# Substitutions in an antibody Fv designed against a TetR family regulator

The target is a TetR family transcriptional regulator from Streptosporangiaceae.

Target sequence: MVEDHDPLAWLGALLMTAYEVLGKLMGRLPVPISLPIPEGPDGPDAVEAITRARAALRDQPMDDITRSMIDRMCLEWLTVLDLGAMVRLAGAEEWRLEAMSYGINRCFALAEVVGPRLEE

Starting heavy (HC) and light (LC) variable domains, each numbered sequentially: VH: EVQLQQSGPELVKPGASVKISCKTSGYTSTDYVMYWVKQSLGKSLEWIGGNYPDLGGTTYKQFFKGKATLTVDKSSSTAYMELRSLTSEDSAVYYCARNTPGYIRIAVFWGQGTSVTVSS VL: DIVMTQSQKFMSTSVGDRVSVTCKSSQNVRPLLAWYQQKPGQSPKALIYSISSRFSGVPDHFTGSGSGTDFTLTISNVQSADLAEYFCQQGLSAPFTFGGGTKLEIK

Structure prediction before any mutation:
Amino acid sequence: MVEDHDPLAWLGALLMTAYEVLGKLMGRLPVPISLPIPEGPDGPDAVEAITRARAALRDQPMDDITRSMIDRMCLEWLTVLDLGAMVRLAGAEEWRLEAMSYGINRCFALAEVVGPRLEE
Amino acid sequence: EVQLQQSGPELVKPGASVKISCKTSGYTSTDYVMYWVKQSLGKSLEWIGGNYPDLGGTTYKQFFKGKATLTVDKSSSTAYMELRSLTSEDSAVYYCARNTPGYIRIAVFWGQGTSVTVSS
Amino acid sequence: DIVMTQSQKFMSTSVGDRVSVTCKSSQNVRPLLAWYQQKPGQSPKALIYSISSRFSGVPDHFTGSGSGTDFTLTISNVQSADLAEYFCQQGLSAPFTFGGGTKLEIK
């Protein structure tokens, strides 16, 4: 590898991209849900934002399968965030970084499957 | 090493249908996306759609809805794309391609391509 | 759909030169921008992901750079083996569109 880069910083950037994608999907729901962009220590907490969005998701007038896919995306996102916290606390074990990659990949895959279903 | 083997060239008449196969060999995770890509004589690469075997979903570019049908036979590790109602504008090389979870939305493994020629 | 534009379809260069292939997106696609190389008669090959990260096994004379809408693939010390067409692709929103391609000709 010729370039130095922090694997956790790179995965963090991808995780935030997945958050933005989730926010776009939430805005396309029958009753749109706003997912605020986290900013700084005084900004909205992403965990709190996703938790509130999940609560609002339960009341959406939509089919159960699509609703559960969006909910799964939320949970996959939160799981990756927790793995990232463990990397900071317990070290960058290679299996943790790999697990983060798999979870982020599932977030993007879920978004692609859900997108077309929201246009019904 | 993962390899994608596509079916051979097709020479067909307008109005016909064609079904292209893409067989995966080598050890791989089932947590993947199979993409299909068209390359016209103008040398543009065009994303057709994706099949998400573990999620049970299929996504298409709008233009290809009704033109292409993507399926997967998990027992034989073979993906298929059927193109229907062929015209001369469907003449192209068609690729199957898939990611690996470590490389988000990168088509890491590519088939050799299947040439489809629609002669009038 | 996000439009990916490669404004130069052909570029001619010499071995040892430095060349830059440009790509512009119709909206911010950060960080999901990839570059592919396609040699004559071959399938595309992934070179760069996430704007600037080289895929494993890609020579270090390929460098990716750019911002949310303007991206560059730089090939330093061009070699005869770099004769190929180069495509950018966004991975942010389906359909995952490609640029029109830039053919690099080596004298």
């Amino acid at each position: 590898m010729v370039e130095d880069h922090d694997p956790l910083a790179w995965l963090g950037a991808l995780l935030m991209t997945a958050y933005e994608v989730l926010g776009k999907l939430m805005g396309r729901l029958p009753v749109p849900i706003s997912l605020p962009i986290p900013e700084g220590p005084d900004g909205p907490d992403a965990v709190e934002a996703i938790t509130r969005a999940r609560a609002a998701l339960r009341d959406q007038p939509m089919d159960d399968i699509t609703r559960s896919m969006i909910d799964r995306m939320c949970l996959e996102w939160l799981t990756v965030l927790d793995l990232g916290a463990m990397v900071r606390l317990a070290g960058a074990e290679e299996w943790r970084l790999e697990a983060m990659s798999y979870g982020i990949n599932r977030c993007f895959a879920l978004a692609e499957v859900v997108g077309p279903r929201l246009e019904e | 090493e993962v390899q994608l083997q596509q079916s051979g060239p097709e020479l067909v008449k307008p109005g016909a249908s064609v079904k292209i196969s893409c067989k995966t060999s080598g050890y791989t995770s089932t947590d993947y996306v199979m993409y299909w890509v068209k390359q016209s004589l103008g040398k543009s690469l065009e994303w057709i759609g994706g099949n998400y075997p573990d999620l049970g979903g299929t996504t298409y570019k709008q233009f290809f809805k009704g033109k292409a049908t993507l399926t997967v036979d998990k027992s034989s590790s073979t993906a298929y794309m059927e193109l229907r109602s062929l015209t001369s504008e469907d003449s192209a090389v068609y690729y199957c391609a898939r990611n690996t979870p470590g490389y988000i939305r990168i088509a890491v493994f590519w088939g050799q391509g299947t040439s489809v020629t629609v002669s009038s | 759909d996000i439009v990916m534009t490669q404004s130069q379809k052909f570029m001619s260069t010499s071995v040892g030169d430095r060349v830059s292939v440009t790509c512009k997106s119709s909206q911010n696609v950060r960080p999901l921008l990839a570059w592919y190389q396609q040699k004559p008669g071959q399938s595309p090959k992934a070179l760069i992901y996430s704007i600037s990260s080289r895929f494993s096994g890609v020579p270090d004379h390929f460098t990716g750079s750019g911002s949310g809408t303007d991206f560059t693939l730089t090939i330093s010390n061009v070699q005869s083996a770099d004769l190929a067409e180069y495509f950018c692709q966004q991975g942010l929103s389906a359909p995952f569109t490609f640029g029109g391609g830039t053919k690099l000709e080596i004298k």

All structures and binding outcomes described here are computational predictions, not assay results.

1. HC Leu55 to Asp changed a CDR-H2 residue that packed against Ala109, Leu110 and Val113 of the target. Predicted binding was worse than that of the starting design. No reliable pose emerged, so new contacts could not be assigned. A carboxylate is costly to strip of water and probably suited this nonpolar helical patch poorly.

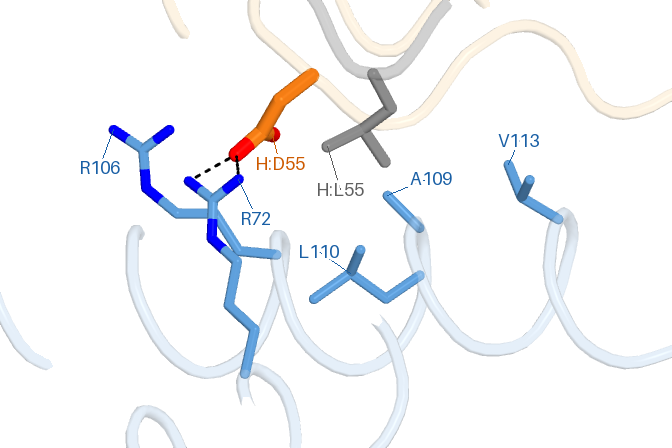
HC Leu55 to Asp near target Ala109, Leu110 and Val113, with the old side chain gray, the new one orange and target residues blue. These views use one predicted model apiece and draw its polar contacts as dashes; some don't hold up in repeat predictions, and the text doesn't count them.

2. HC Asp31 to Arg, in CDR-H1, replaced the partner in a salt bridge with target Arg106. The prediction was a probable impairment. The mutant could not be placed on the target with confidence. The likely cause was charge reversal, which would turn an attractive pair into two neighboring positive charges.

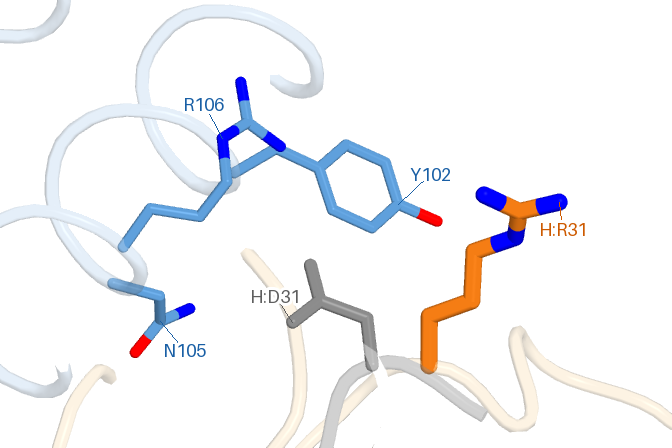
HC Asp31 to Arg beside target Tyr102, Asn105 and Arg106.

3. LC Pro31 to Leu altered a CDR-L1 residue that rested on target Thr17. With this substitution, binding was expected to strengthen greatly, and the mutant became the best design so far. Leucine packed against target Trp10 and Leu14, while LC Arg30 took up the contact with Thr17. The longer side chain apparently reached hydrophobic surface that proline had left unused, and removing the proline ring may also have let the loop adjust.

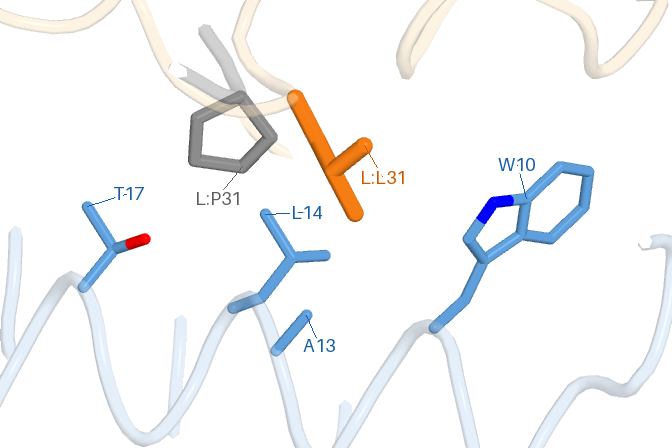
LC Pro31 to Leu with target Trp10, Ala13, Leu14 and Thr17.

4. HC Pro101 to Leu and HC Ile104 to Leu were combined in CDR-H3. The proline had packed on target Tyr102 and made a backbone hydrogen bond to target Asn105, while the isoleucine lay against the target's own Ile104 and Asn105. Computed affinity moved downward, and the pair was dropped. HC Leu101 kept the Tyr102 contact but lacked the hydrogen bond, and HC Leu104 added target Leu14 and Phe108. LC Tyr49 gained target Trp10, whereas LC Leu32 lost Leu14. The added packing may not have repaid these losses, but neither substitution could be blamed individually.

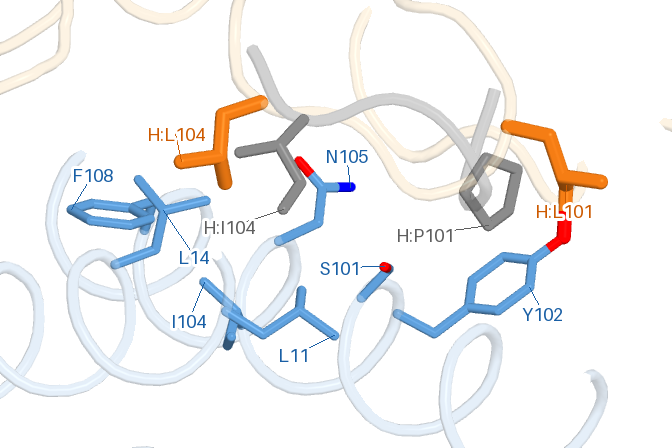
HC Pro101 to Leu and HC Ile104 to Leu among target Leu14, Tyr102, Ile104, Asn105 and Phe108.

5. LC Leu32 to His changed the CDR-L1 side chain that touched both Leu14 and Phe108 of the target. Following this substitution, the target was predicted to be bound far worse than by the best design so far. The model gave no trustworthy pose. A flat, polar imidazole was presumably a poor replacement for leucine against two hydrophobic side chains.

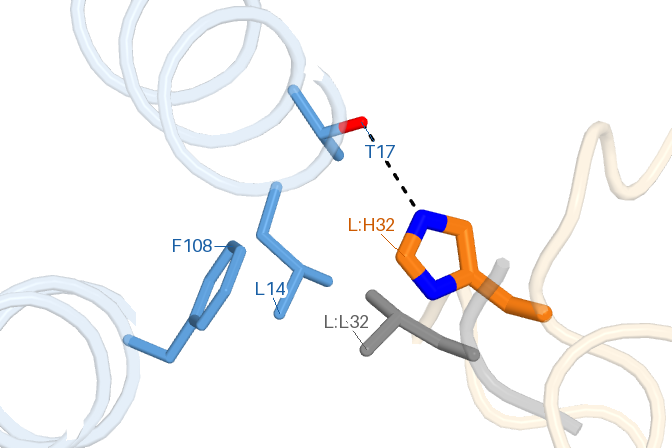
LC Leu32 to His near target Leu14, Thr17 and Phe108.

6. LC Ser52 to Val involved a CDR-L2 residue that only grazed target His5 and Trp10. In the prediction, the mutant looked like neither a better nor a worse binder, and serine was kept. Valine made no persistent contact with the target, suggesting that its added hydrophobic surface had nothing to lie against.

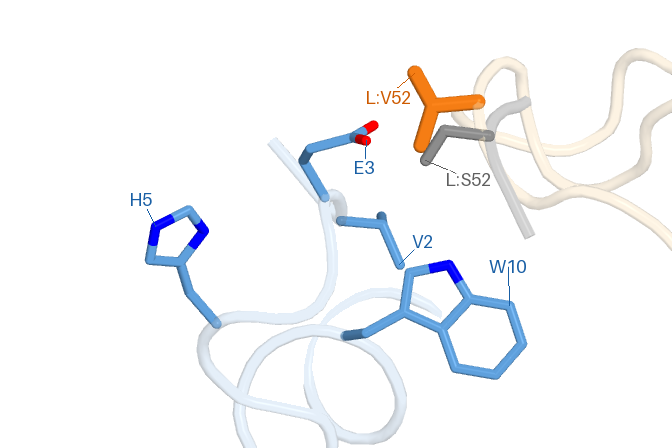
LC Ser52 to Val near target His5 and Trp10.

7. HC Asp31 to Glu lengthened the acidic side chain paired with target Arg106. Predicted binding was better than that of the best design so far, and the substitution was carried forward alongside LC Leu31. The salt bridge remained, although HC Ile104 lost its packing on target Asn105. The contacts offered no clear explanation, but the extra methylene may have allowed a more comfortable approach to the arginine. Together with mutant 2, this pointed to a preference for negative charge here.

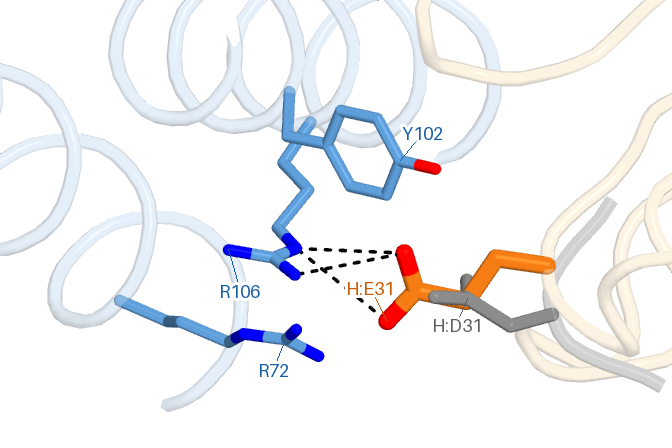
HC Asp31 to Glu with target Arg72, Tyr102 and Arg106.

8. HC Gly57 to Ile, in CDR-H2, was combined with LC Ser50 to Gly, in CDR-L2. The glycine had brushed target Val113, and the serine had lightly touched target Trp10 and Leu14. The computed result was a large impairment, and neither was kept. HC Ile57 packed on Val113 and LC Gly50 still skimmed Trp10, but the binder shifted. HC Glu31 gained target Tyr102, and the HC Gly102 backbone formed hydrogen bonds to target Trp10 and Ser101. Meanwhile, HC Tyr52 lost its packing on target Glu112 and Val113, and HC Leu55 lost target Ala109. The bulky isoleucine may have displaced its neighbors, although the two substitutions were not tested separately.

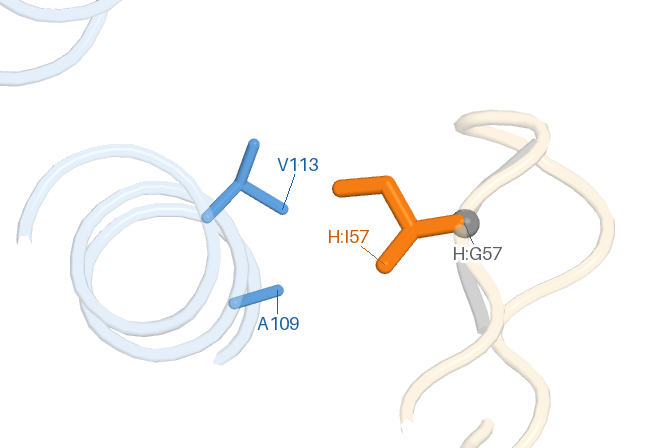
HC Gly57 to Ile near target Ala109 and Val113, with the old binder superimposed on the new pose.

9. HC Gly102 to Asn was paired with LC Ser53 to Tyr. The CDR-H3 glycine had made slight contact with target Ser101 and Tyr102, as had the CDR-L2 serine with target His5 and Trp10. With both applied, binding was expected to strengthen, and this mutant became the best design so far. LC Tyr53 packed on His5 and Trp10, while HC Asn102 only brushed target Trp10, Glu98, Ser101 and Tyr102. HC Asn99 gained a hydrogen bond to target Asn105, and HC Pro101 gained packing on Asn105 and a backbone hydrogen bond to Ser101. HC Tyr52 lost its hydrogen bond to target Glu112, and LC Leu31 lost Trp10. Fuller coverage of Trp10 or a reseated CDR-H3 could have helped, but the credit belonged to the pair.

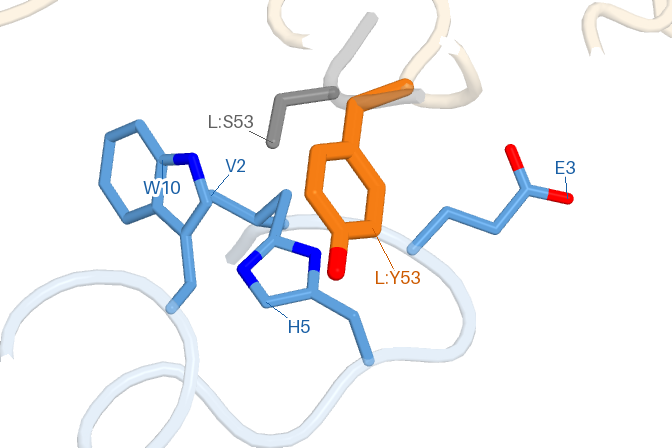
LC Ser53 to Tyr beside target His5 and Trp10.

10. LC Ala94 to Val enlarged a CDR-L3 residue in marginal contact with target Glu112. Predicted affinity fell, so alanine stayed. Valine packed on Glu112 and HC Tyr52 regained its hydrogen bond to that residue, but HC Pro101 lost its packing on target Asn105. The contacts did not settle the cause, though crowding a carboxylate with nonpolar atoms can be unfavorable.

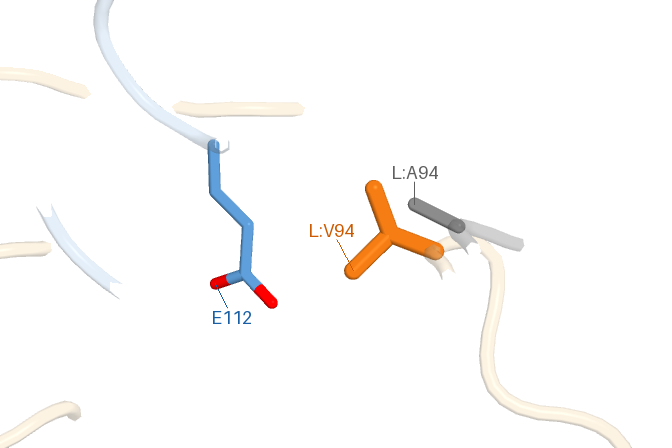
LC Ala94 to Val next to target Glu112.

11. HC Leu55 to Asp was tried again, now in the design from mutant 9, where the leucine still covered target Ala109, Leu110 and Val113. The target was predicted to be bound far worse than by that design. Once more, no dependable pose was found. The gains elsewhere apparently could not offset a charge on this hydrophobic patch.

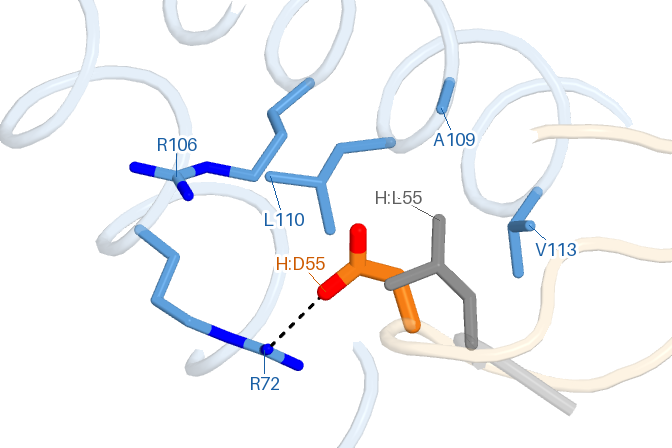
HC Leu55 to Asp with target Arg106, Ala109, Leu110 and Val113.

12. LC Arg54 to Asn removed a positive charge from a CDR-L2 position with no stable target contact. The modelled mutant looked about as good a binder as the best design so far and was not adopted. Asparagine made no lasting contact either, consistent with a position outside the binding surface.

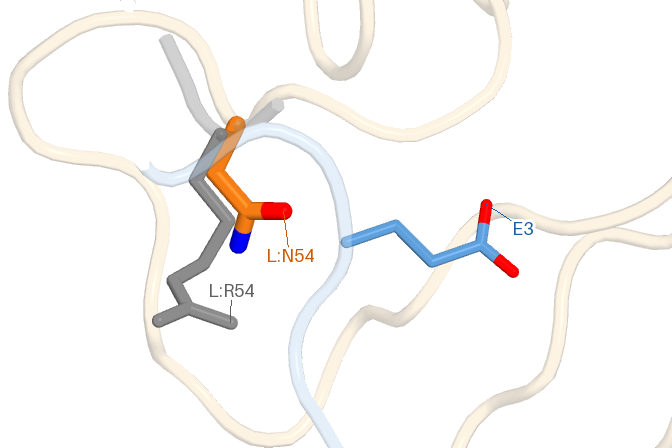
LC Arg54 to Asn with target Glu3.

13. HC Thr59 to Ser removed a methyl group from a CDR-H2 residue that packed on target Glu112. Predicted binding was on par with that of the best design so far, and threonine was retained. Serine preserved the packing and added a hydrogen bond to Glu112. Such a bond may bring little net benefit when it replaces bonds to water.

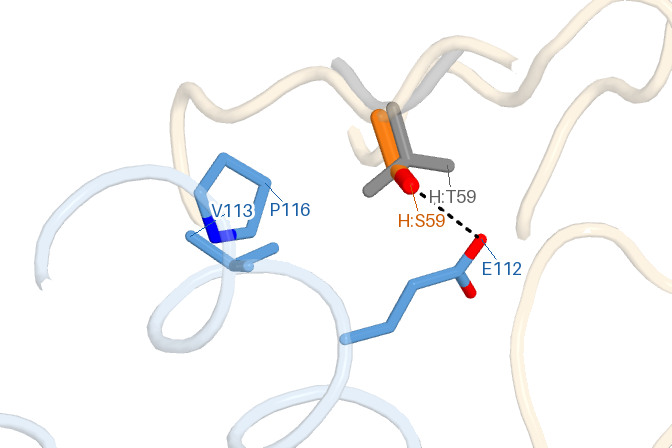
HC Thr59 to Ser near target Glu112, Val113 and Pro116.

14. HC Thr59 to Lys was combined with LC Phe96 to Val in CDR-L3. Both original residues packed against target Glu112. The prediction was a severe impairment, with too uncertain a pose to describe contacts. Lysine could in principle pair with glutamate, but it may have been too long for this site, or the smaller valine may have left a cavity. The double mutant could not distinguish these possibilities.

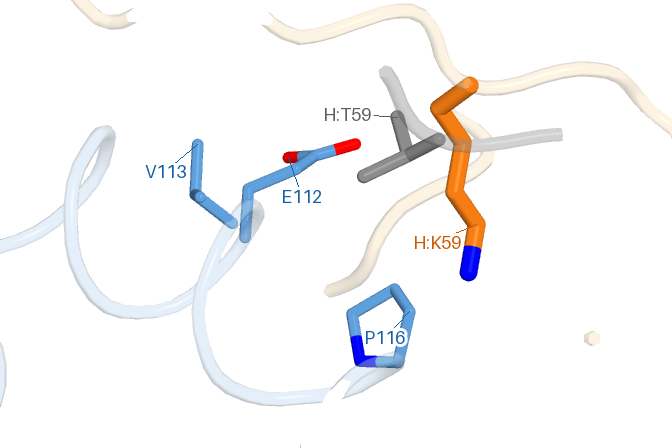
HC Thr59 to Lys near target Glu112, Val113 and Pro116.

15. LC Tyr53 to Gln replaced the ring lying against target His5 and Trp10. Binding was expected to persist essentially unchanged, and tyrosine was kept. Glutamine held on to Trp10 but not His5. HC Asn102 gained packing on target Tyr102, and HC Ile104 on target Ser101, while HC Asn99 and Pro101 lost the contacts acquired in mutant 9. An aromatic ring therefore seemed unnecessary here, and CDR-H3 appeared able to trade contacts at little cost.

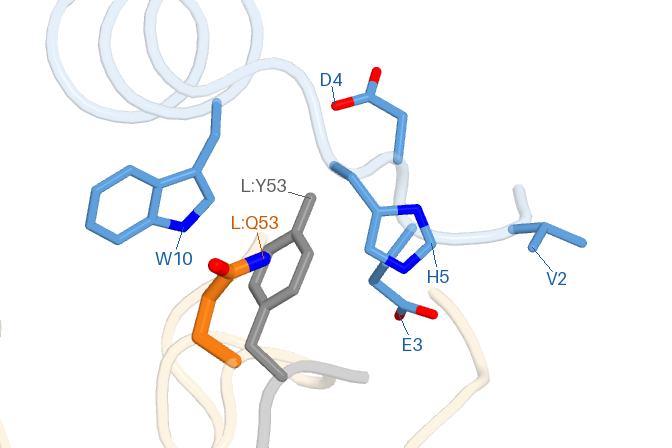
LC Tyr53 to Gln beside target His5 and Trp10.

The best design overall was mutant 9, carrying HC Asp31 to Glu, HC Gly102 to Asn, LC Pro31 to Leu and LC Ser53 to Tyr. It was predicted to bind far better than the starting design, with a confidently modelled interface.

Final sequences: VH: EVQLQQSGPELVKPGASVKISCKTSGYTSTEYVMYWVKQSLGKSLEWIGGNYPDLGGTTYKQFFKGKATLTVDKSSSTAYMELRSLTSEDSAVYYCARNTPNYIRIAVFWGQGTSVTVSS VL: DIVMTQSQKFMSTSVGDRVSVTCKSSQNVRLLLAWYQQKPGQSPKALIYSISYRFSGVPDHFTGSGSGTDFTLTISNVQSADLAEYFCQQGLSAPFTFGGGTKLEIK

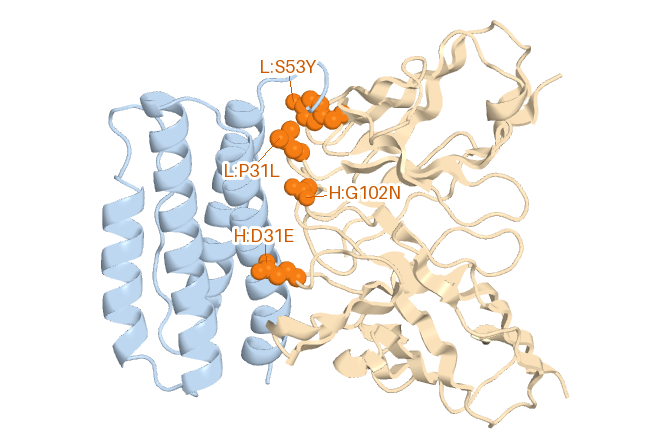
The final complex, with the target pale blue, the binder pale orange and side chains that differ from the start shown as orange spheres.

Against this target, the predictions favored hydrophobic side chains on two helical patches. LC Leu31 and Leu32 covered target Ala13, Leu14 and Phe108, with LC Leu31 providing the largest gain, while HC Tyr52 and Leu55 covered the surface around target Ala109, Leu110 and Val113. Between them, HC Asn99, Pro101 and Ile104 supplied hydrogen bonds and packing along target residues 101 to 108. Target Trp10 was met by LC Tyr49, Ser50 and Tyr53, with glutamine serving equally well at LC 53.

Complementary charges completed the modelled interface. Target Arg106 favored an acid at HC 31, preferably glutamate, while HC Arg105 paired with target Glu112 and LC Arg30 with target Glu20. Either small hydroxyl side chain suited HC 59, and the changes at LC 52 and 54 made little difference.

The predictions argued against aspartate at HC 55, arginine at HC 31, histidine at LC 32 and valine at LC 94. They also disfavored three combinations whose members remained unresolved: HC Leu101 with HC Leu104, HC Ile57 with LC Gly50, and HC Lys59 with LC Val96.